# Nanobody edits against a gamma carbonic anhydrase family protein

A histidine sits in a loop at the site examined here, on a gamma carbonic anhydrase family protein from Desulfitibacter. The binder was a 114-residue nanobody. All structures and outcomes were computed by a model, and none was measured in a laboratory.

Target sequence: MINEFRQSKPDLDHESYIAETGVAIGRVKLGFGSSIWYNAVVRGDINYITIGDHSNVQDNAVLHVGMKHPVEVGDYTSIAHGAVLHGCTIGNYCLVGMNAVVLNGALVGDNCMIGAGTVITQNMVIPVNSLVVGTPGKVVREIKPEELKEIHVFARRYEYLWRKYYSK

Starting nanobody: QVQLVESGGGLVQAGGSLRLSCAASGSTDGIKAMGWYRQAPGKQRELVAAITSNGGINYADSVKGRFTLSRDNAKNTVYLQMNSLKPEDTAVYYCNVWKKRQYWGQGTQVTVSS

Predicted structure:
């Protein structure tokens, strides 16, 4: 479902994918090679949402904004199943784990892995190359080279999957 | 492109103070955060302090109460006032700006002697 809000219509790149039950509303930009999956909700009504290139918003994930808090997601970034992003910024080459929550004003640097179920509290700034786990989220170490490779592979696999099987 | 100009580093005795400055120029519309990271020899680069565009400020635990980050929005400049400096604060301090990607300054050396 692709709906406008106050004459703002989602701008989905012609080389992107939205699943039949995915929702994009209002001020949403989806970049080249990126995807929105089943029952995901990307609602840019009272502020904007941008998703870069080669990124994915997986099943049941929710992206929503605040009046002073847009959402921005970088390139090659995966927002895993059931994750909630509210008014935050996620860098490039990130994995936001299943059911993670990222709150208003939080900034997640490039090359970060956010563990499943982690809560990134308001206005937290997560340094580049971090592994973050827990409630509240804590940086527990620097990300390993093999973990960064997994993030790259994960994003490319989601793009391959929709190009090959779901878009036609 | 964002260009960053850092200043204010140097040598200081323990207990002393320094003020770092970082001015952003070029394509500065849409900056999300500005701040400082530091890297000591043989250690990973770590966040010192950052201020978000909506006014939230984060400090590393090791500097809370001693360092103060402030921003001049008109000049796209951040200042790091460093008080009660300790030898363990010795590092190269890098200005960092977050826009669509992160931009880094060239670094300025801060050396705190006993």
């Amino acid at each position: 479902m692709i709906n406008e809000f106050r004459q703002s219509k989602p701008d989905l790149d012609h080389e992107s994918y939205i699943a039949e039950t995915g929702v994009a509303i209002g001020r949403v930009k989806l970049g080249f090679g990126s995807s929105i999956w089943y029952n995901a909700v990307v609602r840019g009504d009272i502020n904007y949402i941008t998703i870069g290139d080669h990124s994915n918003v997986q099943d049941n994930a929710v992206l929503h904004v605040g009046m002073k808090h847009p959402v921005e997601v970088g390139d090659y970034t995966s927002i895993a199943h059931g994750a909630v992003l509210h008014g935050c910024t996620i860098g490039n080459y990130c994995l936001v784990g299943m059911n993670a929550v990222v709150l208003n004003g939080a900034l997640v640097g490039d090359n970060c892995m956010i563990g499943a179920g982690t809560v990134i509290t308001q206005n937290m700034v997560i340094p580049v190359n971090s592994l973050v786990v827990g409630t509240p989220g804590k940086v527990v170490r620097e990300i390993k080279p093999e973990e960064l490779k997994e993030i790259h592979v994960f994003a490319r696999r989601y793009e391959y999957l929709w190009r090959k099987y779901y878009s036609k | 492109q964002v260009q960053l100009v850092e200043s204010g580093g140097g040598l200081v005795q323990a207990g002393g103070s320094l003020r770092l400055s970082c001015a952003a120029s070029g394509s500065t519309d849409g900056i999300k955060a500005m701040g400082w990271y530091r890297q000591a020899p043989g250690k990973q680069r770590e966040l010192v302090a950052a201020i978000t565009s909506n006014g939230g400020i984060n400090y590393a635990d090791s500097v809370k109460g001693r360092f103060t980050l402030s921003r001049d929005n008109a000049k796209n400049t951040v200042y790091l006032q460093m008080n009660s400096l300790k030898p363990e604060d010795t590092a190269v301090y890098y200005c960092n700006v977050w826009k669509k990607r992160q931009y880094w300054g060239q670094g300025t050396q801060v050396t705190v002697s006993s």

Residues were numbered sequentially along each chain, without an antibody numbering scheme. Every edit was made in the nanobody and compared with the incumbent, the best design up to that step. The first incumbent was the starting design, which the model could not place reliably on the target.

Step 1. The edits p.Thr52Gln + p.Asn54Asp + p.Asn58Ser changed polar CDR2 residues that had no assignable contacts. Against the incumbent, the variant was predicted to be the weaker binder and was dropped. It also lacked a reliable placement, so contacts offered no explanation.

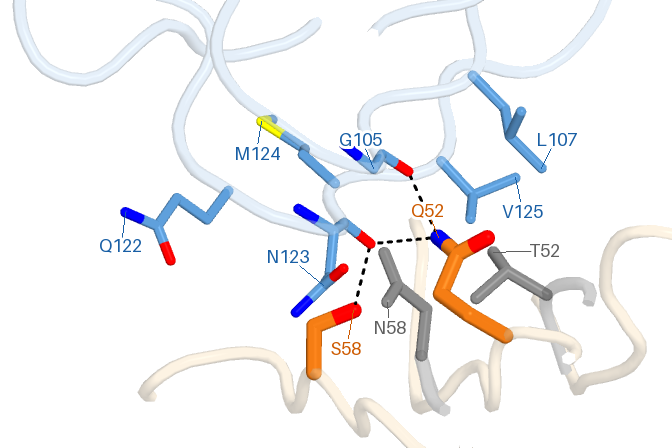
Close-up of p.Thr52Gln + p.Asn58Ser with target Leu107, Asn123 and Val125, showing old side chains in gray, new ones in orange and target residues in blue. Only one of the repeated predictions is pictured each time, with dashes for its possible hydrogen bonds; the description keeps to bonds found in a majority of the models.

Step 2. In p.Ala33Met + p.Trp98Leu, a small CDR1 residue grew and a CDR3 aromatic became aliphatic; neither had known partners. The computed verdict was impaired binding, and the pair was discarded. The binding position remained unresolved.

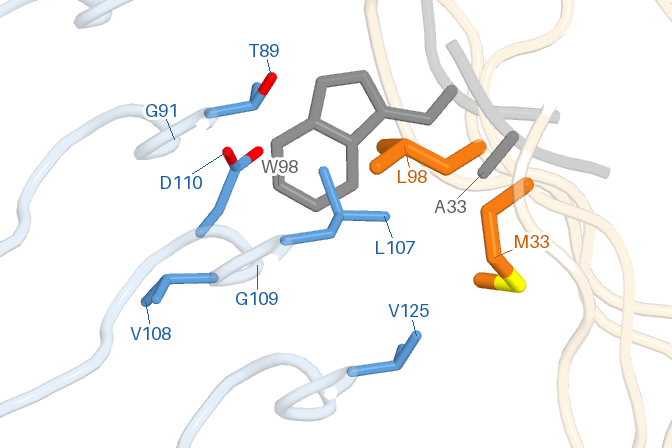
The p.Ala33Met + p.Trp98Leu edits with target Leu107, Val108 and Gly109.

Step 3. The edits p.Thr52Ile + p.Asn58Val put branched hydrocarbons at CDR2 positions with no established contacts. They were a setback for predicted binding and were not kept. The added hydrophobic surface produced no defined interface.

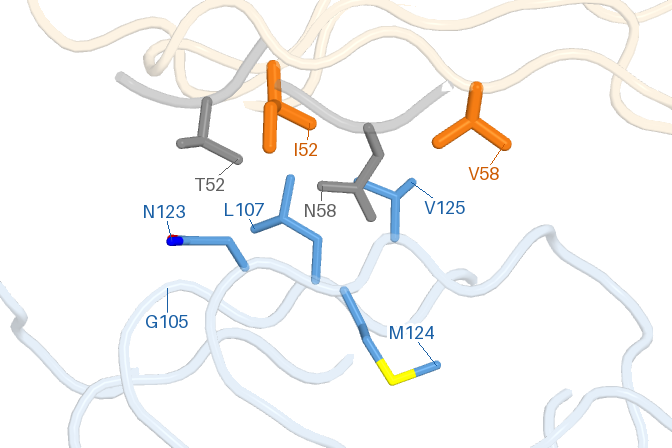
The p.Thr52Ile + p.Asn58Val edits with target Leu107, Met124 and Val125.

Step 4. With p.Asn54Gly + p.Arg101Thr, CDR2 lost an amide and CDR3 a positive charge, both without known partners. The modelled consequence for complex formation was little or no difference, and the incumbent stayed. Placement was still uncertain.

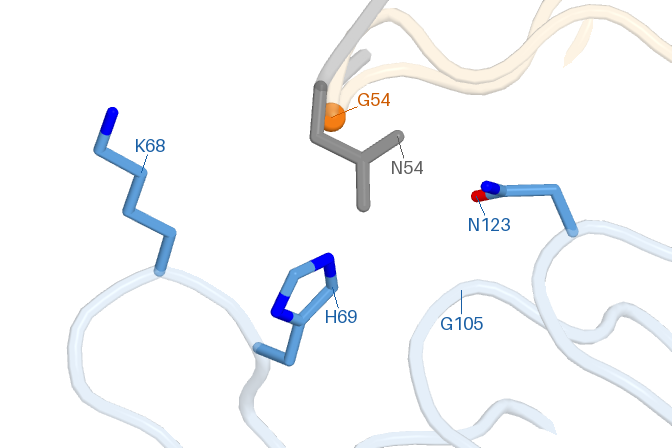
The p.Asn54Gly edit with target Lys68 and His69.

Step 5. The edits p.Lys32Arg + p.Lys100Phe replaced lysines in CDR1 and CDR3, neither with assignable contacts. The result was poorer predicted binding, and both were set aside. Without a dependable complex, no cause could be identified.

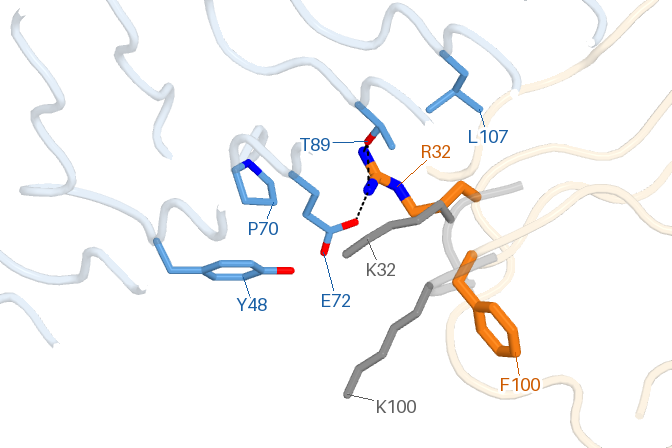
The p.Lys32Arg + p.Lys100Phe edits with target Tyr48, Glu72 and Leu107.

Step 6. The edit p.Gly56Ala added a methyl group at a CDR2 position with no established contact. Predicted affinity hardly moved, and the edit was not adopted. Ala56 did rest against target Asn123, although so small a contact apparently added little.

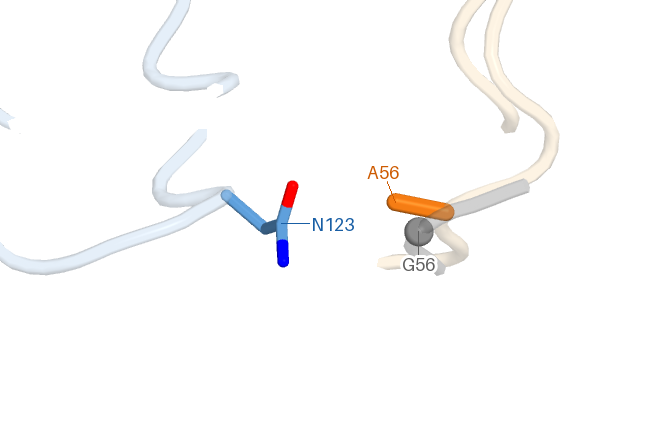
The p.Gly56Ala edit with target Asn123.

Step 7. In p.Asn54Glu + p.Gly56Tyr, an acid and an aromatic ring replaced CDR2 residues that had no defined partners in the incumbent. The variant was predicted to be the stronger binder and became the incumbent. Glu54 hydrogen-bonded to target His69, and Tyr56 lay against target Asn123. Glutamate may reach the histidine more easily than a shorter side chain, and tyrosine offers more surface than alanine, but their contributions were not separated.

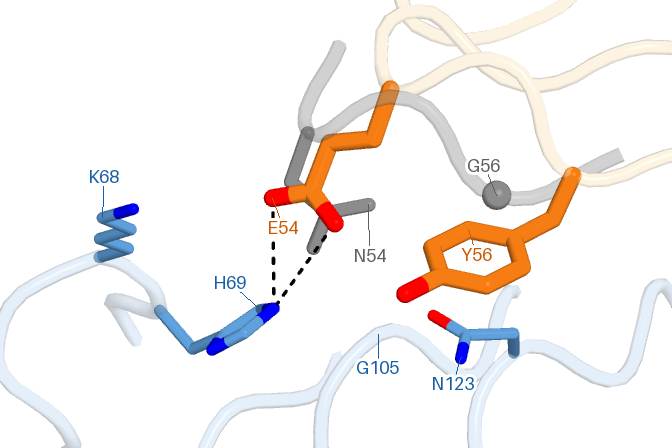
The p.Asn54Glu + p.Gly56Tyr edits with target His69 and Asn123.

Step 8. The edits were p.Asn58Phe + p.Lys100Thr + p.Arg101Thr. In CDR2, Asn58 had hydrogen-bonded to the backbone of target Asn123 and Val125 and touched Met124 and Val125, while Lys100 and Arg101 in CDR3 had no persistent contacts. The computed verdict was a large improvement, and all three edits were carried forward. Thr100 hydrogen-bonded to target Glu72 and packed against Glu72 and Val73, and Thr101 hydrogen-bonded to target Asn92 and Asp110. Phe58 held no stable contact. Elsewhere, framework Tyr37 engaged target Val128 and Tyr56 gained a hydrogen bond to target Asn123, while Ala50 left target Val125. Short hydroxyl side chains probably fitted this polar patch better than long, flexible cations, although no single edit could be credited.

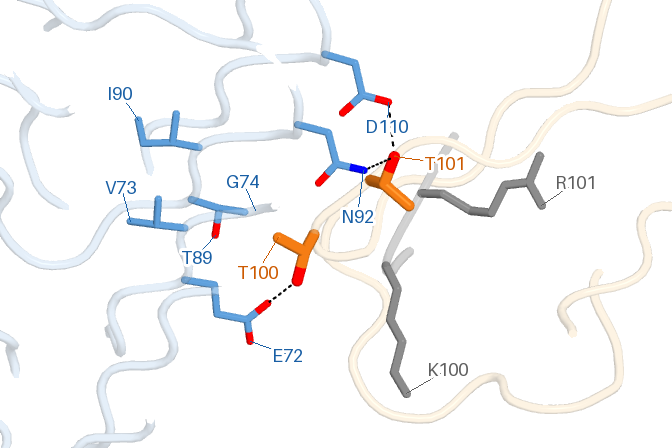
The p.Lys100Thr + p.Arg101Thr edits with target Glu72, Val73, Asn92 and Asp110.

Step 9. The edits were p.Lys32Leu + p.Ala33Gly + p.Thr100His. Lys32 had formed a salt bridge with target Glu72 and lain against Leu107, Ala33 had grazed that leucine, and Thr100 had engaged target Glu72 and Val73. The set was a severe setback for predicted binding and was rejected. Leu32 touched target Pro70 and Glu72, Gly33 still grazed Leu107, and His100 bonded to Glu72 through a backbone hydrogen bond. Phe58 reached target Val125, but hydrogen bonds were lost from Tyr56 to target Asn123 and from Thr101 and Gln102 to target Asp110. Losing the charge pair and the threonine fit around Glu72 plausibly loosened the wider interface.

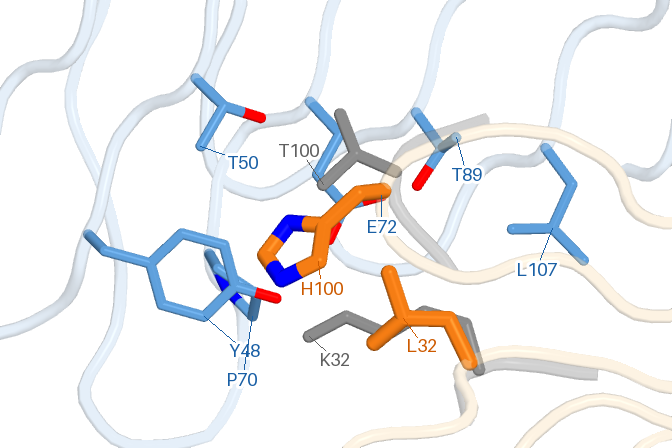
The p.Lys32Leu + p.Thr100His edits with target Pro70, Glu72 and Leu107, the earlier binder superimposed on the variant's pose.

Step 10. The edits p.Trp98Ile + p.Thr100Val removed a ring that had covered target Leu107, Val108, Gly109 and Val125, along with the hydroxyl beside target Glu72. The modelled consequence was a large loss, and the incumbent stayed. Ile98 found no lasting partner, and Val100 touched Glu72 without hydrogen bonding. The same bonds to target Asn123 and Asp110 disappeared as in step 9. Because valine closely matches threonine in shape, the missing hydroxyl was a plausible cause, as was the loss of contact at position 98.

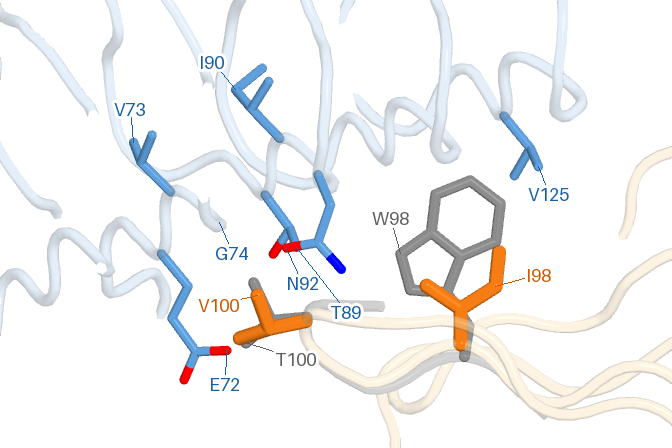
The p.Trp98Ile + p.Thr100Val edits with target Glu72, Val73 and Val125.

Step 11. The edit p.Thr101Lys replaced the residue hydrogen-bonded to target Asn92 and Asp110. Predicted binding was much poorer, and threonine was retained. Lys101 made no persistent contact, Thr100 lost target Glu72, and Gln102 lost its backbone bond to target Asp110. Like the original arginine, lysine failed to pair with the nearby aspartate, suggesting that a short hydrogen-bonding group mattered more than opposite charge and helped hold its neighbors in place.

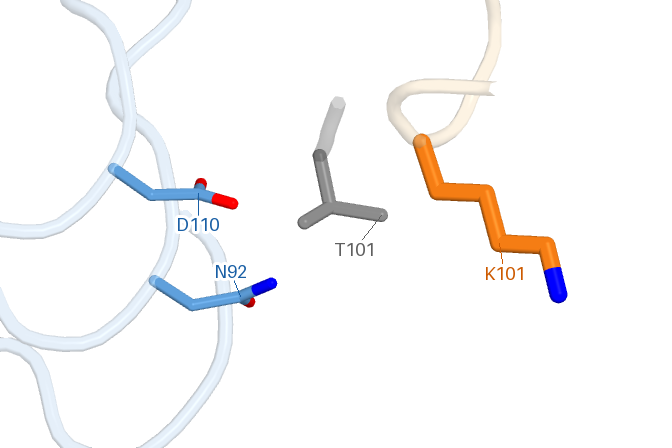
The p.Thr101Lys edit with target Asn92 and Asp110.

Step 12. The edit p.Trp98Gln exchanged the ring lying over target Leu107, Val108, Gly109 and Val125 for a slimmer amide. Predicted affinity moved upward, and the variant became the incumbent. Gln98 hydrogen-bonded to the backbone of target Val108, and Phe58 now packed against target Val125. The position seemed to reward a polar partner for exposed backbone, which leucine and isoleucine side chains could not supply. Removing the ring may also have made room for Phe58.

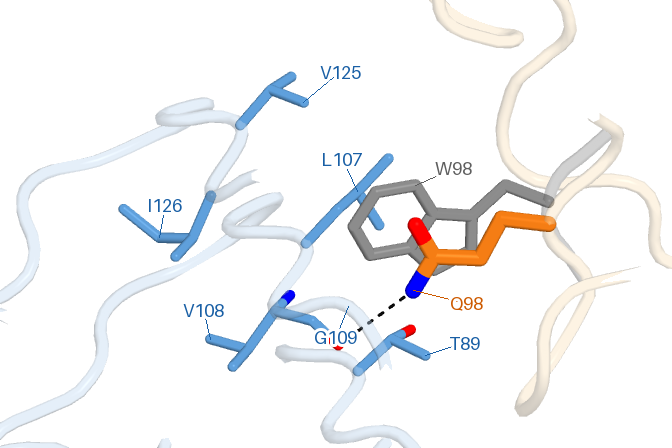
The p.Trp98Gln edit with target Leu107, Val108 and Val125.

Step 13. In p.Phe58Asp + p.Thr100Ala, an acid replaced the ring against target Val125, and a methyl replaced the side chain engaging target Glu72 and Val73. The variant was predicted to be a far weaker binder and was dropped. It could no longer be placed reliably. A charge beside valine and the missing hydroxyl could each have contributed.

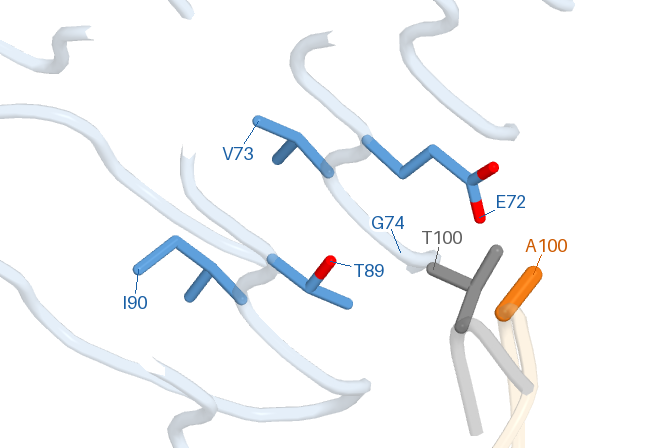
The p.Thr100Ala edit with target Glu72 and Val73, the variant superimposed on the earlier design's pose.

Step 14. The edits p.Tyr56His + p.Thr100Ala altered the tyrosine that packed against and hydrogen-bonded to target Asn123, and the threonine at target Glu72. The computed verdict was severe impairment, and neither was kept. No dependable complex remained. The smaller ring may not have reproduced the tyrosine contacts, but the accompanying alanine left this untested.

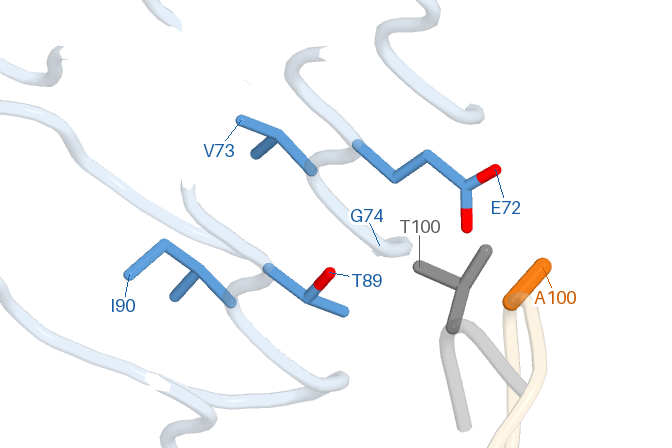
The p.Thr100Ala edit with target Glu72, Val73 and Thr89.

Step 15. The edits p.Thr52Ser + p.Thr100Val took a methyl from the residue touching target Leu107 and the hydroxyl from the one bonded to target Glu72. They were a major setback for predicted binding and were discarded. The model lost its defined placement. Both changes were small, and this second valine variant again suggested that shape alone was insufficient at position 100.

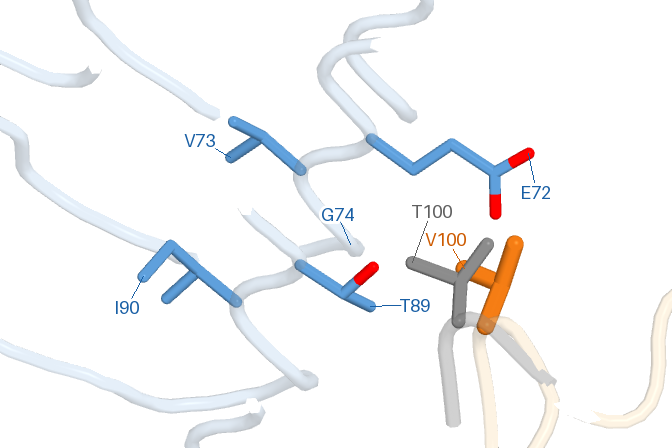
The p.Thr100Val edit with target Glu72, Val73 and Gly74.

Step 16. With p.Tyr56Gly + p.Thr100Gly, the side chains contacting target Asn123, Glu72 and Val73 were removed. The modelled consequence was a large loss, leaving the incumbent in place. The binding position became uncertain, probably because both CDR2 and CDR3 lost contacts and gained flexibility.

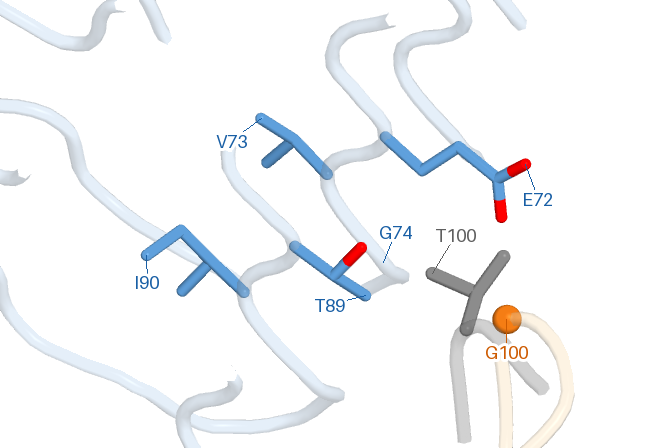
The p.Thr100Gly edit with target Glu72 and Val73, the variant overlaid on the earlier design's pose.

Step 17. The edits p.Phe58Val + p.Gln98Leu + p.Thr100Ser changed the partners of target Val125, the Val108 backbone, and Glu72 with Val73, respectively. Predicted binding was far poorer, and the set was rejected. No reliable interface emerged. Serine kept a hydroxyl, but leucine could not reproduce the glutamine's hydrogen bond and valine had less reach than phenylalanine, so the adequacy of serine remained open.

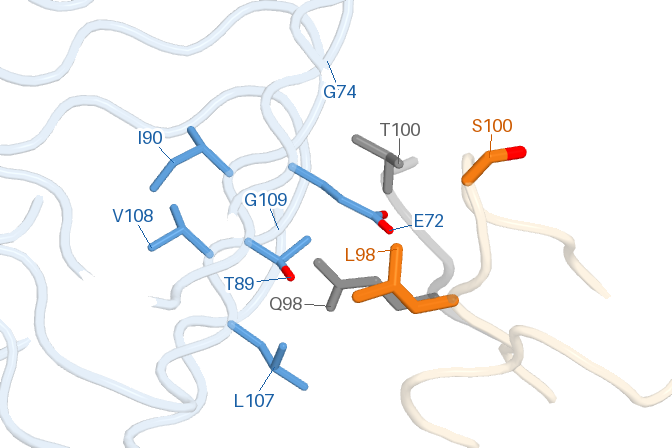
The p.Gln98Leu + p.Thr100Ser edits with target Glu72, Leu107 and Val108.

Step 18. In p.Thr52Ile + p.Tyr56Gly + p.Thr100Gly, the residue against target Leu107 was enlarged and the side chains at target Asn123 and Glu72 were removed. Predicted affinity fell sharply, and the incumbent stayed. As in step 16, the variant had no trustworthy placement; the larger hydrophobic residue did not make up for the two glycines.

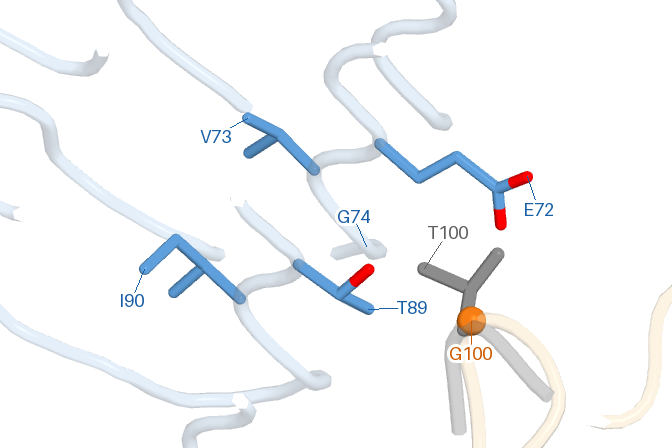
The p.Thr100Gly edit with target Glu72, Val73 and Ile90, the variant overlaid on the earlier design's pose.

The best design overall came from step 12 and carried p.Asn54Glu + p.Gly56Tyr + p.Asn58Phe + p.Trp98Gln + p.Lys100Thr + p.Arg101Thr. It was predicted to bind far better than the start, with a confidently modelled interface.

Final nanobody: QVQLVESGGGLVQAGGSLRLSCAASGSTDGIKAMGWYRQAPGKQRELVAAITSEGYIFYADSVKGRFTLSRDNAKNTVYLQMNSLKPEDTAVYYCNVQKTTQYWGQGTQVTVSS

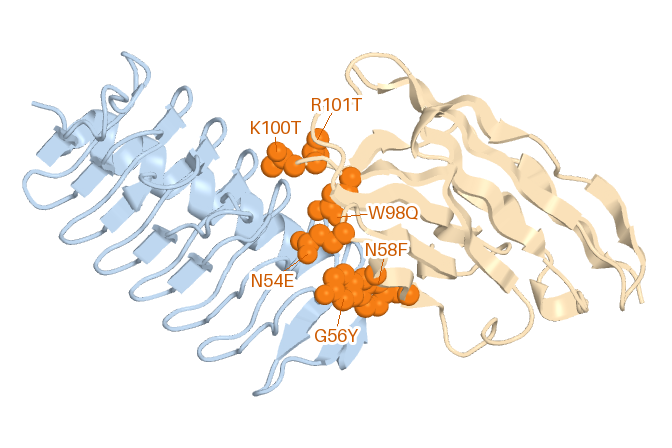
The whole final complex, with the target in pale blue, the binder in pale orange and side chains that differ from the start as orange spheres.

For this target, the predictions favored compact, polar side chains in CDR3. Single edits supported threonine over lysine at position 101, facing target Asn92 and Asp110, and glutamine over tryptophan at 98, facing the target Val108 backbone. Threonine at 100 supplied both a hydrogen bond and packing at target Glu72, which also paired with binder Lys32. Every replacement of Thr100 came with a large predicted loss, though always alongside other edits.

In CDR2, the favored design placed an acid at 54 against target His69, tyrosine at 56 against target Asn123, a hydrophobic ring at 58 against target Val125, and threonine at 52 against target Leu107. None of these choices was tested alone. Unedited residues completed the interface: binder Tyr37, Leu47 and Trp104 covered target Pro127 and Val128, Gln44 bonded to target Glu142, and the Gln102 backbone bonded to target Asp110. The predictions argued against long cations at 101 and, less directly, against aliphatic side chains at 98, loss of the hydroxyl at 100, and removal of the charge at 32 or the rings at 56 and 58.